Fitting a minibinder to a lysine-specific metallo-endopeptidase

An exposed strand edge needs hydrogen-bond partners, while oily side chains on neighboring helices need cover from water. A binder faces both tasks at this site on a lysine-specific metallo-endopeptidase domain-containing protein from Enterobacterales. All structures and binding outcomes here are computed, not measured in a laboratory.

The target sequence is: MINADLQIKNVYAFVSKGDKDHYINIGNKFISAPLRGKDSKVVTLCHEMSHFDDVLSTFDKGFRAGGMKLSQEGDPKALESAYNFERYFE

The starting 80-residue minibinder is: EIVIRLRLLVPASPRQLREVAAAMTLALEEMFRAGGITYRVRYDRERGRYRFVEARAPNGEPVPPISFVIEQDGREVRLQ

Structure prediction before any mutation:
């Protein structure tokens, strides 16, 4: 039998939407994950950190201030996507 | 200052806790490097944690200090 508690703990990690206290909840799959590579600890943490508005804004300012663009479409908000952010660190 | 709180939902051994801390440090370093952000890592004796400080964006603008803690059962886990 699988209940909600077991499912929530059998994950890599997650952040509650709108969280201002910067909690990254760490589950079983994260503990077992390799340090680097696809589905790794590092990639997971980068992905989850992108869910904090102030973190995402901080690093996006770094990219824009340095003249770096992650999107060839010229959209400065492309970095704000958790998907694009995560894939950058794979 | 931004403090990232790694809340453990499952038990972890001392070795696993050190691995979590190492991964978080590496993730922050990767993000800073990718953004061209210079930084230093300093140990904060008062709080017992490492902090990413003196961080600056490529244009020289300051970036807020960032640190992290690991929490289990509502309590901060000591790494040293």
């Amino acid at each position: 039998m699988i209940n909600a508690d077991l499912q929530i703990k059998n994950v890599y990690a997650f952040v509650s939407k709108g969280d201002k206290d910067h909690y990254i909840n760490i589950g079983n799959k994260f503990i077992s994950a390799p340090l680097r590579g696809k589905d790794s600890k590092v990639v997971t943490l980068c992905h989850e950190m992108s869910h904090f508005d102030d973190v995402l804004s901080t690093f996006d300012k770094g990219f824009r201030a340095g003249g770096m663009k992650l999107s060839q479409e010229g959209d400065p908000k492309a970095l704000e996507s958790a998907y694009n952010f995560e894939r950058y660190f794979e | 200052e931004i403090v990232i709180r790694l809340r453990l939902l499952v038990p972890a051994s001392p070795r696993q806790l050190r691995e979590v801390a190492a991964a978080m440090t590496l993730a922050l370093e990767e993000m800073f490097r990718a953004g061209g952000i210079t930084y230093r890592v300093r140990y904060d004796r008062e709080r017992g944690r490492y902090r990413f400080v003196e961080a600056r964006a490529p244009n020289g603008e300051p970036v807020p200090p960032i640190s992290f803690v690991i929490e289990q059962d509502g309590r901060e886990v000591r790494l040293q």

The binder's first strand pairs with the backbone of target H22, I24 and I26, and its first helix lies against the target's helices. Each mutant is made from, and compared with, the best design so far, called the template. Residues belong to the binder unless marked as the target's.

What do M24E and A27V do in the first helix? M24 rests on target L45 and M49, and A27 on target L45. Predicted binding is about the same. E24 only grazes target L45, while V27 reaches target V42, L45 and M49, so a gain may offset a loss.

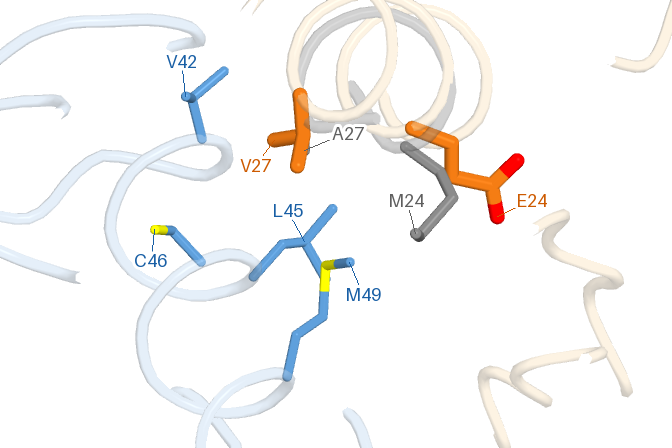
A27V and M24E beside target V42, L45, C46 and M49, with old side chains gray, new ones orange and target residues blue. Here and below, any dashes link polar atoms that lie close in one sampled model; the discussion ignores those that don't recur across predictions.

How about R7V with E19D? On the first strand, R7 lies against target Y23 and hydrogen-bonds to target N25; in the helix, E19 brushes target K41. The modelled interaction holds level. Valine gives up target N25 but keeps the backbone hydrogen bonds, which may matter more, and D19 stays peripheral.

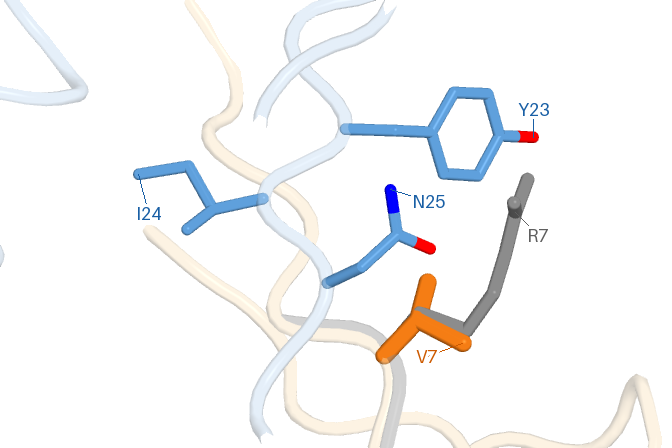
R7V with target Y23, I24 and N25.

What if R7V comes with V3I instead? V3, on the same strand, hardly meets target D21 and H22. The score does not separate mutant from template. I3 is just as distant, and V7 again keeps its backbone bonds to target I24 and I26, suggesting that the arginine side chain is dispensable.

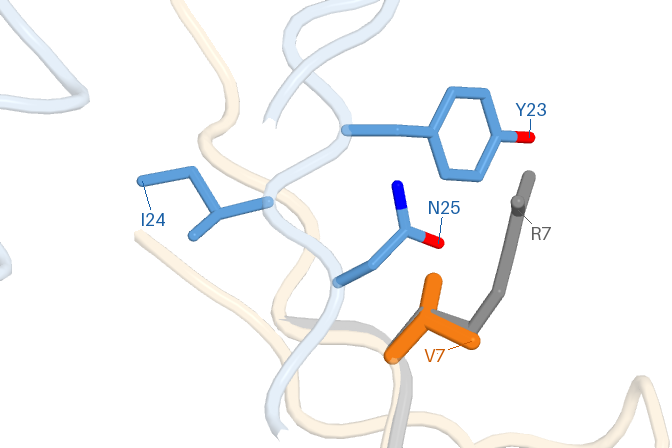
R7V in this mutant, beside target Y23, I24 and N25.

Do the helix replacements A23M and E30D matter? A23 touches target K41, while E30 forms a salt bridge with target R36 and touches target F89. By the model, binding is about as likely as before. Methionine adds target L35 to no evident benefit, and aspartate, shorter but still negative, keeps both of glutamate's partners.

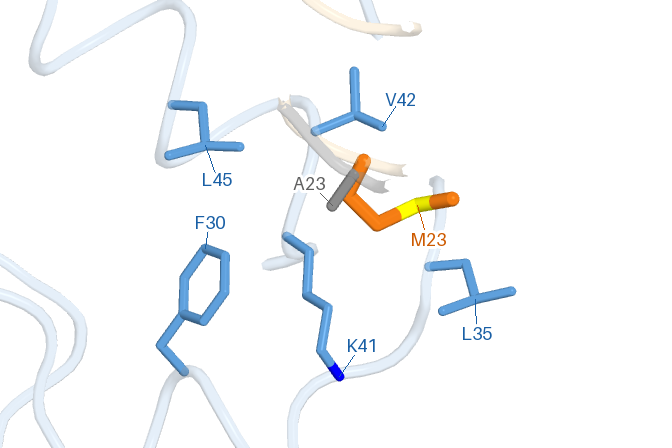
A23M among target F30, L35, K41, V42 and L45.

What happens with A27I and L28W? These helix neighbors touch target L45 and M49, respectively. Predicted affinity is essentially unchanged. I27 adds target V42, C46, M49 and F89, and W28 adds target V55, T58 and F59. Meanwhile I4 loses target F52 and L6 loses target I26, so extra helix packing may come at the strand's expense.

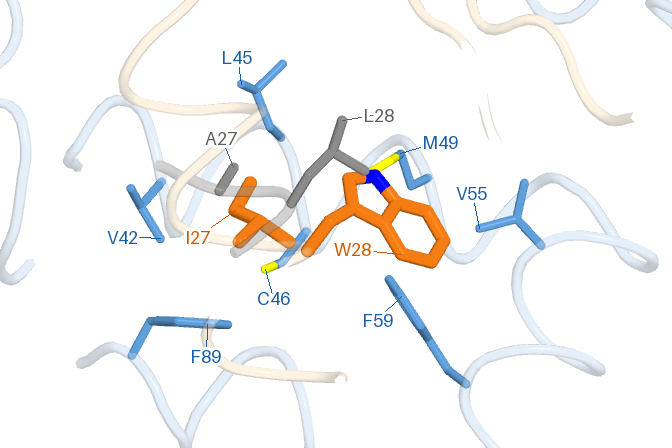
A27I and L28W with target V42, L45, C46, M49, V55, F59 and F89.

And A12S with L28F? A12, in a loop, skims target I31, and L28 sits on target M49. This mutant scores about level with the template. Both new residues keep the old partners, so the aromatic ring apparently offers little beyond leucine.

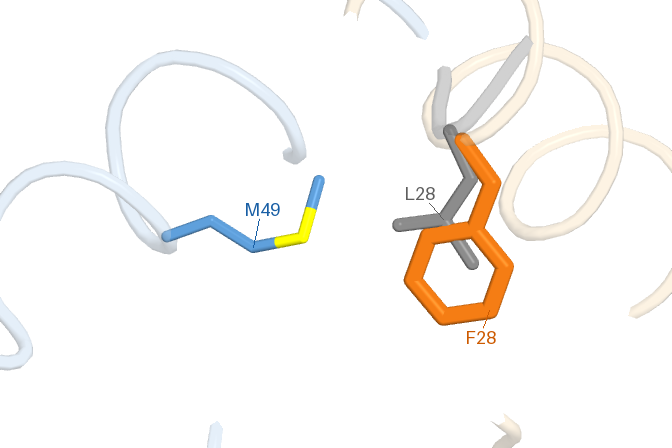
L28F beside target M49.

How do F32G and P58E fare? F32 in the helix meets target F59, and P58 in a loop covers target G62, A65 and G66. The model sees no clear difference in binding. G32 scarcely reaches target F59, and E58 has no stable partner. Y39 now contacts target F59 and may partly compensate, but the contacts do not fully explain this tolerance.

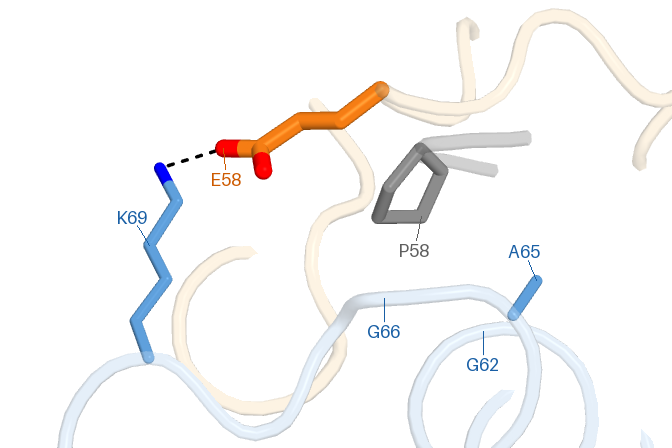
P58E near target G62, A65, G66 and K69.

What comes of L8M and G35A? L8 on the first strand touches target I26, while G35 in the helix sits almost clear of target G62 and F63. The mutant is predicted to bind more tightly and replaces the starting design as the template. M8 keeps the same partner, and A35 settles against target F59, G62 and F63. Its methyl group plausibly fills a gap, and alanine favors a helix more than glycine does, though this pair alone cannot assign the credit.

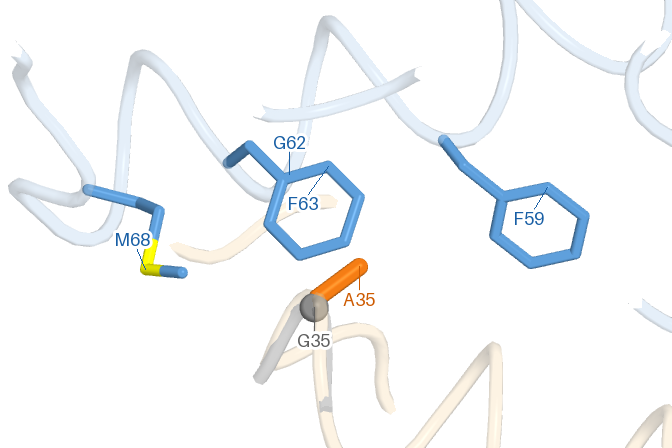
G35A with target F59, G62, F63 and M68.

Where do F32Y and V63L lead? F32 leans on target F59, and loop residue V63 on target T58. The modelled interaction gets stronger, and both replacements join the template. Y32 keeps target F59, L63 extends to target K61, and E61 forms a salt bridge with that lysine. Better loop packing may help, but the tyrosine cannot be ruled out. The bridge alone seems insufficient, since it also appears in both R7V mutants.

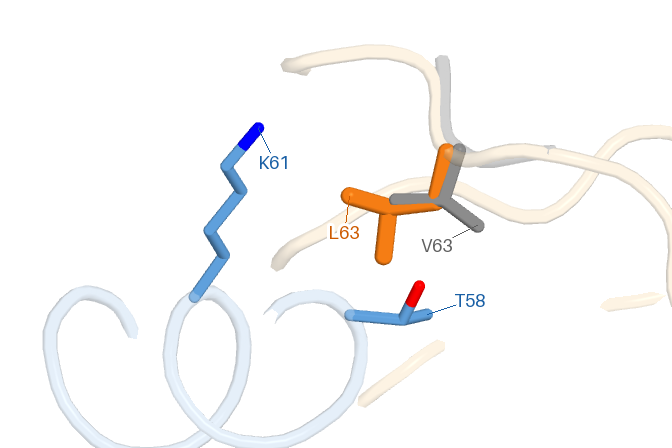
V63L beside target T58 and K61.

Do M8I and A27F change anything? M8 contacts target I26, and A27 now contacts target V42 and L45. Predicted binding stays where it is. I8 keeps its partner and F27 adds target C46, M49 and F89, but L28 loses target M49. The ring may mostly redistribute packing.

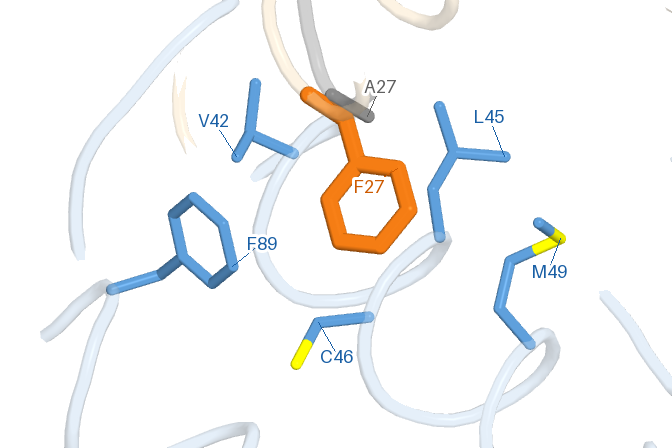
A27F among target V42, L45, C46, M49 and F89.

What about I2L with L63A? I2, early in the first strand, touches target H22, D54 and V55, and L63 touches target T58 and K61. The mutant is neither superior nor inferior by the score. L2 keeps the same partners, while A63 nearly leaves the interface. I66 picks up target T58, perhaps covering for it.

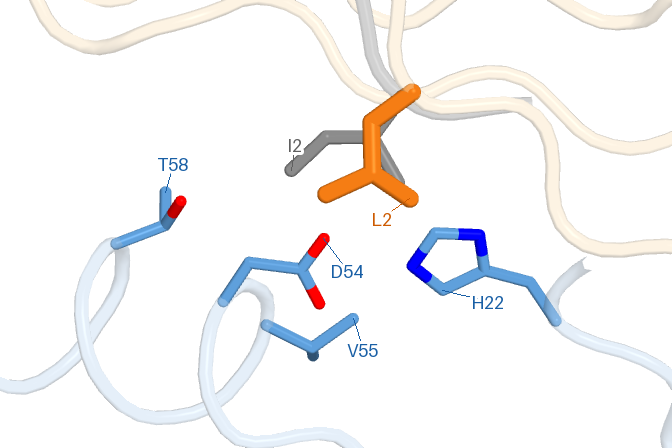
I2L with target H22, D54, V55 and T58.

How does the site respond to A34K and E71R? A34 in the helix touches target F63, and E71 on the fourth strand hydrogen-bonds to target Y23. Computed affinity is similar to the template's. K34 lies along target Y88 and F89 and hydrogen-bonds to the former's backbone, while R71 touches target Y23 without its hydrogen bond. The effects may cancel.

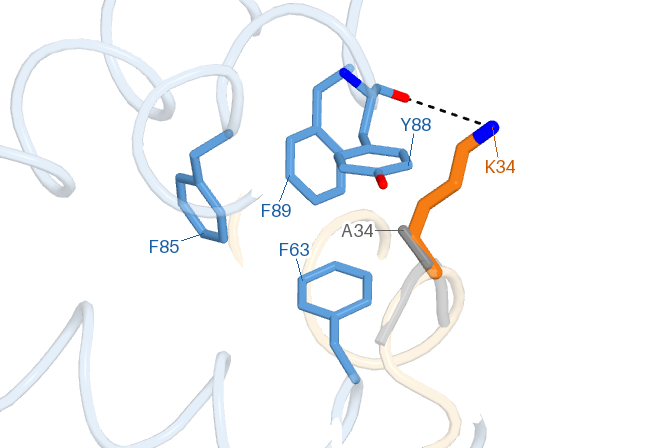
A34K near target F63, F85, Y88 and F89.

What follows from L9V and E30D? L9, just past the first strand, contacts target K9, F14, N25 and I26, and E30 pairs with target R36. The modelled interaction is about as strong. Valine loses packing against target F14 and I26, but its backbone hydrogen bond and the salt bridge at position 30 survive, which may be enough.

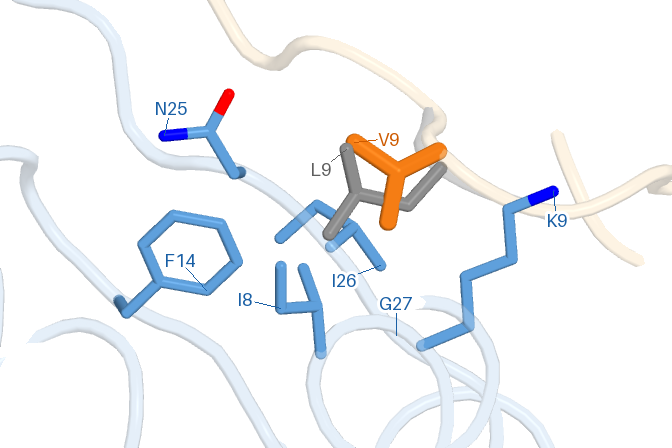
L9V with target I8, K9, F14, N25, I26 and G27.

What if I2L is paired with A35G? I2 rests on target H22, D54 and V55, and A35 on target G62 and F63. This mutant is predicted to bind more weakly, so the template stays. L2 loses target H22, and G35 hardly reaches either of alanine's partners. Because I2L is tolerated alongside L63A, the missing methyl group is the likelier cause.

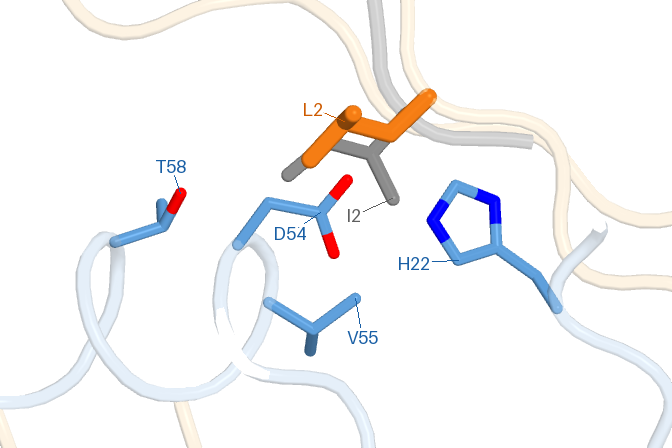
I2L in this mutant, beside target H22, D54, V55 and T58.

Do I2V and L26M shift the balance? I2 meets target H22, D54 and V55, and L26 in the helix meets target L35, R36 and V42. Binding is about equally likely, by the model. V2 loses target V55 and M26 keeps leucine's partners, suggesting some freedom in hydrophobic shape at both positions.

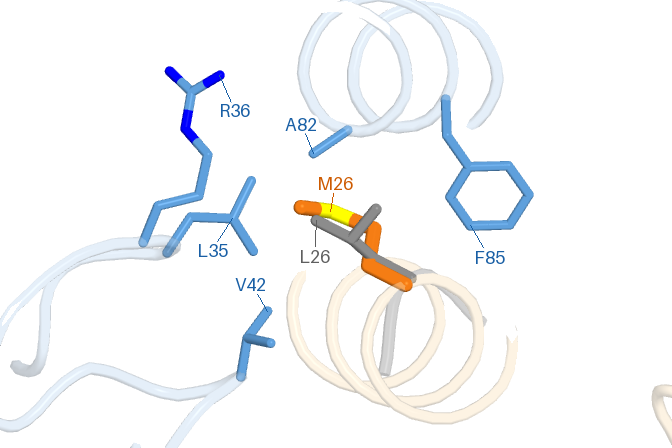
L26M with target L35, R36, V42, A82 and F85, the old binder overlaid on the new pose.

How do V3L and V10L compare with the template? V3 only brushes target D21 and H22, while loop residue V10 touches target K9 and N28. Predicted binding is much the same. The leucines find no new partners, so their extra carbon probably goes unused.

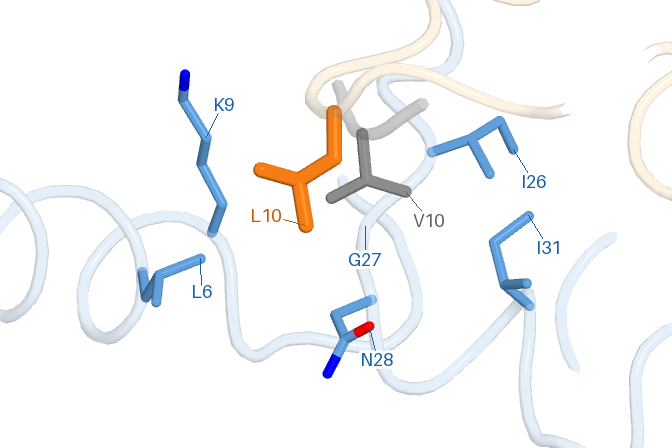
V10L with target L6, K9, I26, G27, N28 and I31.

The best design carries L8M, F32Y, G35A and V63L, and is predicted to bind more tightly than the start, with a confidently modelled interface.

Its sequence is: EIVIRLRMLVPASPRQLREVAAAMTLALEEMYRAAGITYRVRYDRERGRYRFVEARAPNGEPLPPISFVIEQDGREVRLQ

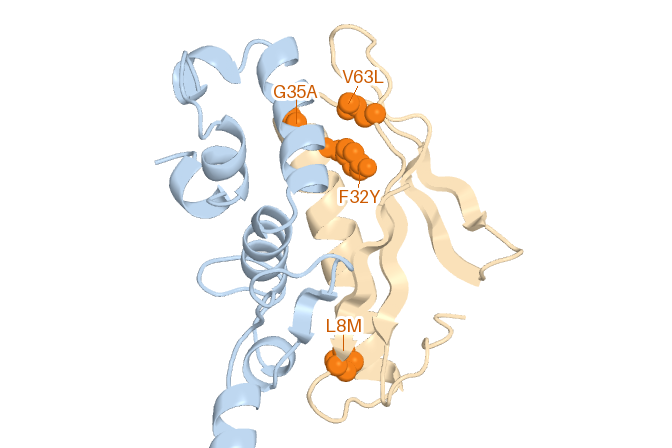
The whole final complex, with the target pale blue, the binder pale orange and side chains that differ from the start as orange spheres.

The predictions favor a binder whose backbone at positions 5, 7 and 9 pairs with the target's strand edge, with some latitude in the side chains at 7 and 9. Its helix presents hydrophobic residues at 24, 26, 27, 28 and 31 to the patch around target V42, L45 and M49, and either acidic residue at 30 to target R36.

The clearest preference is for alanine over glycine at 35, facing target G62 and F63. Tyrosine at 32 and leucine at 63 are favored as a pair near target T58, F59 and K61, though neither is shown to be essential. The predictions argue against glycine at 35 and against counting on bulk alone: larger side chains at 23, 27 and 28 can touch more of the target without improving modelled binding.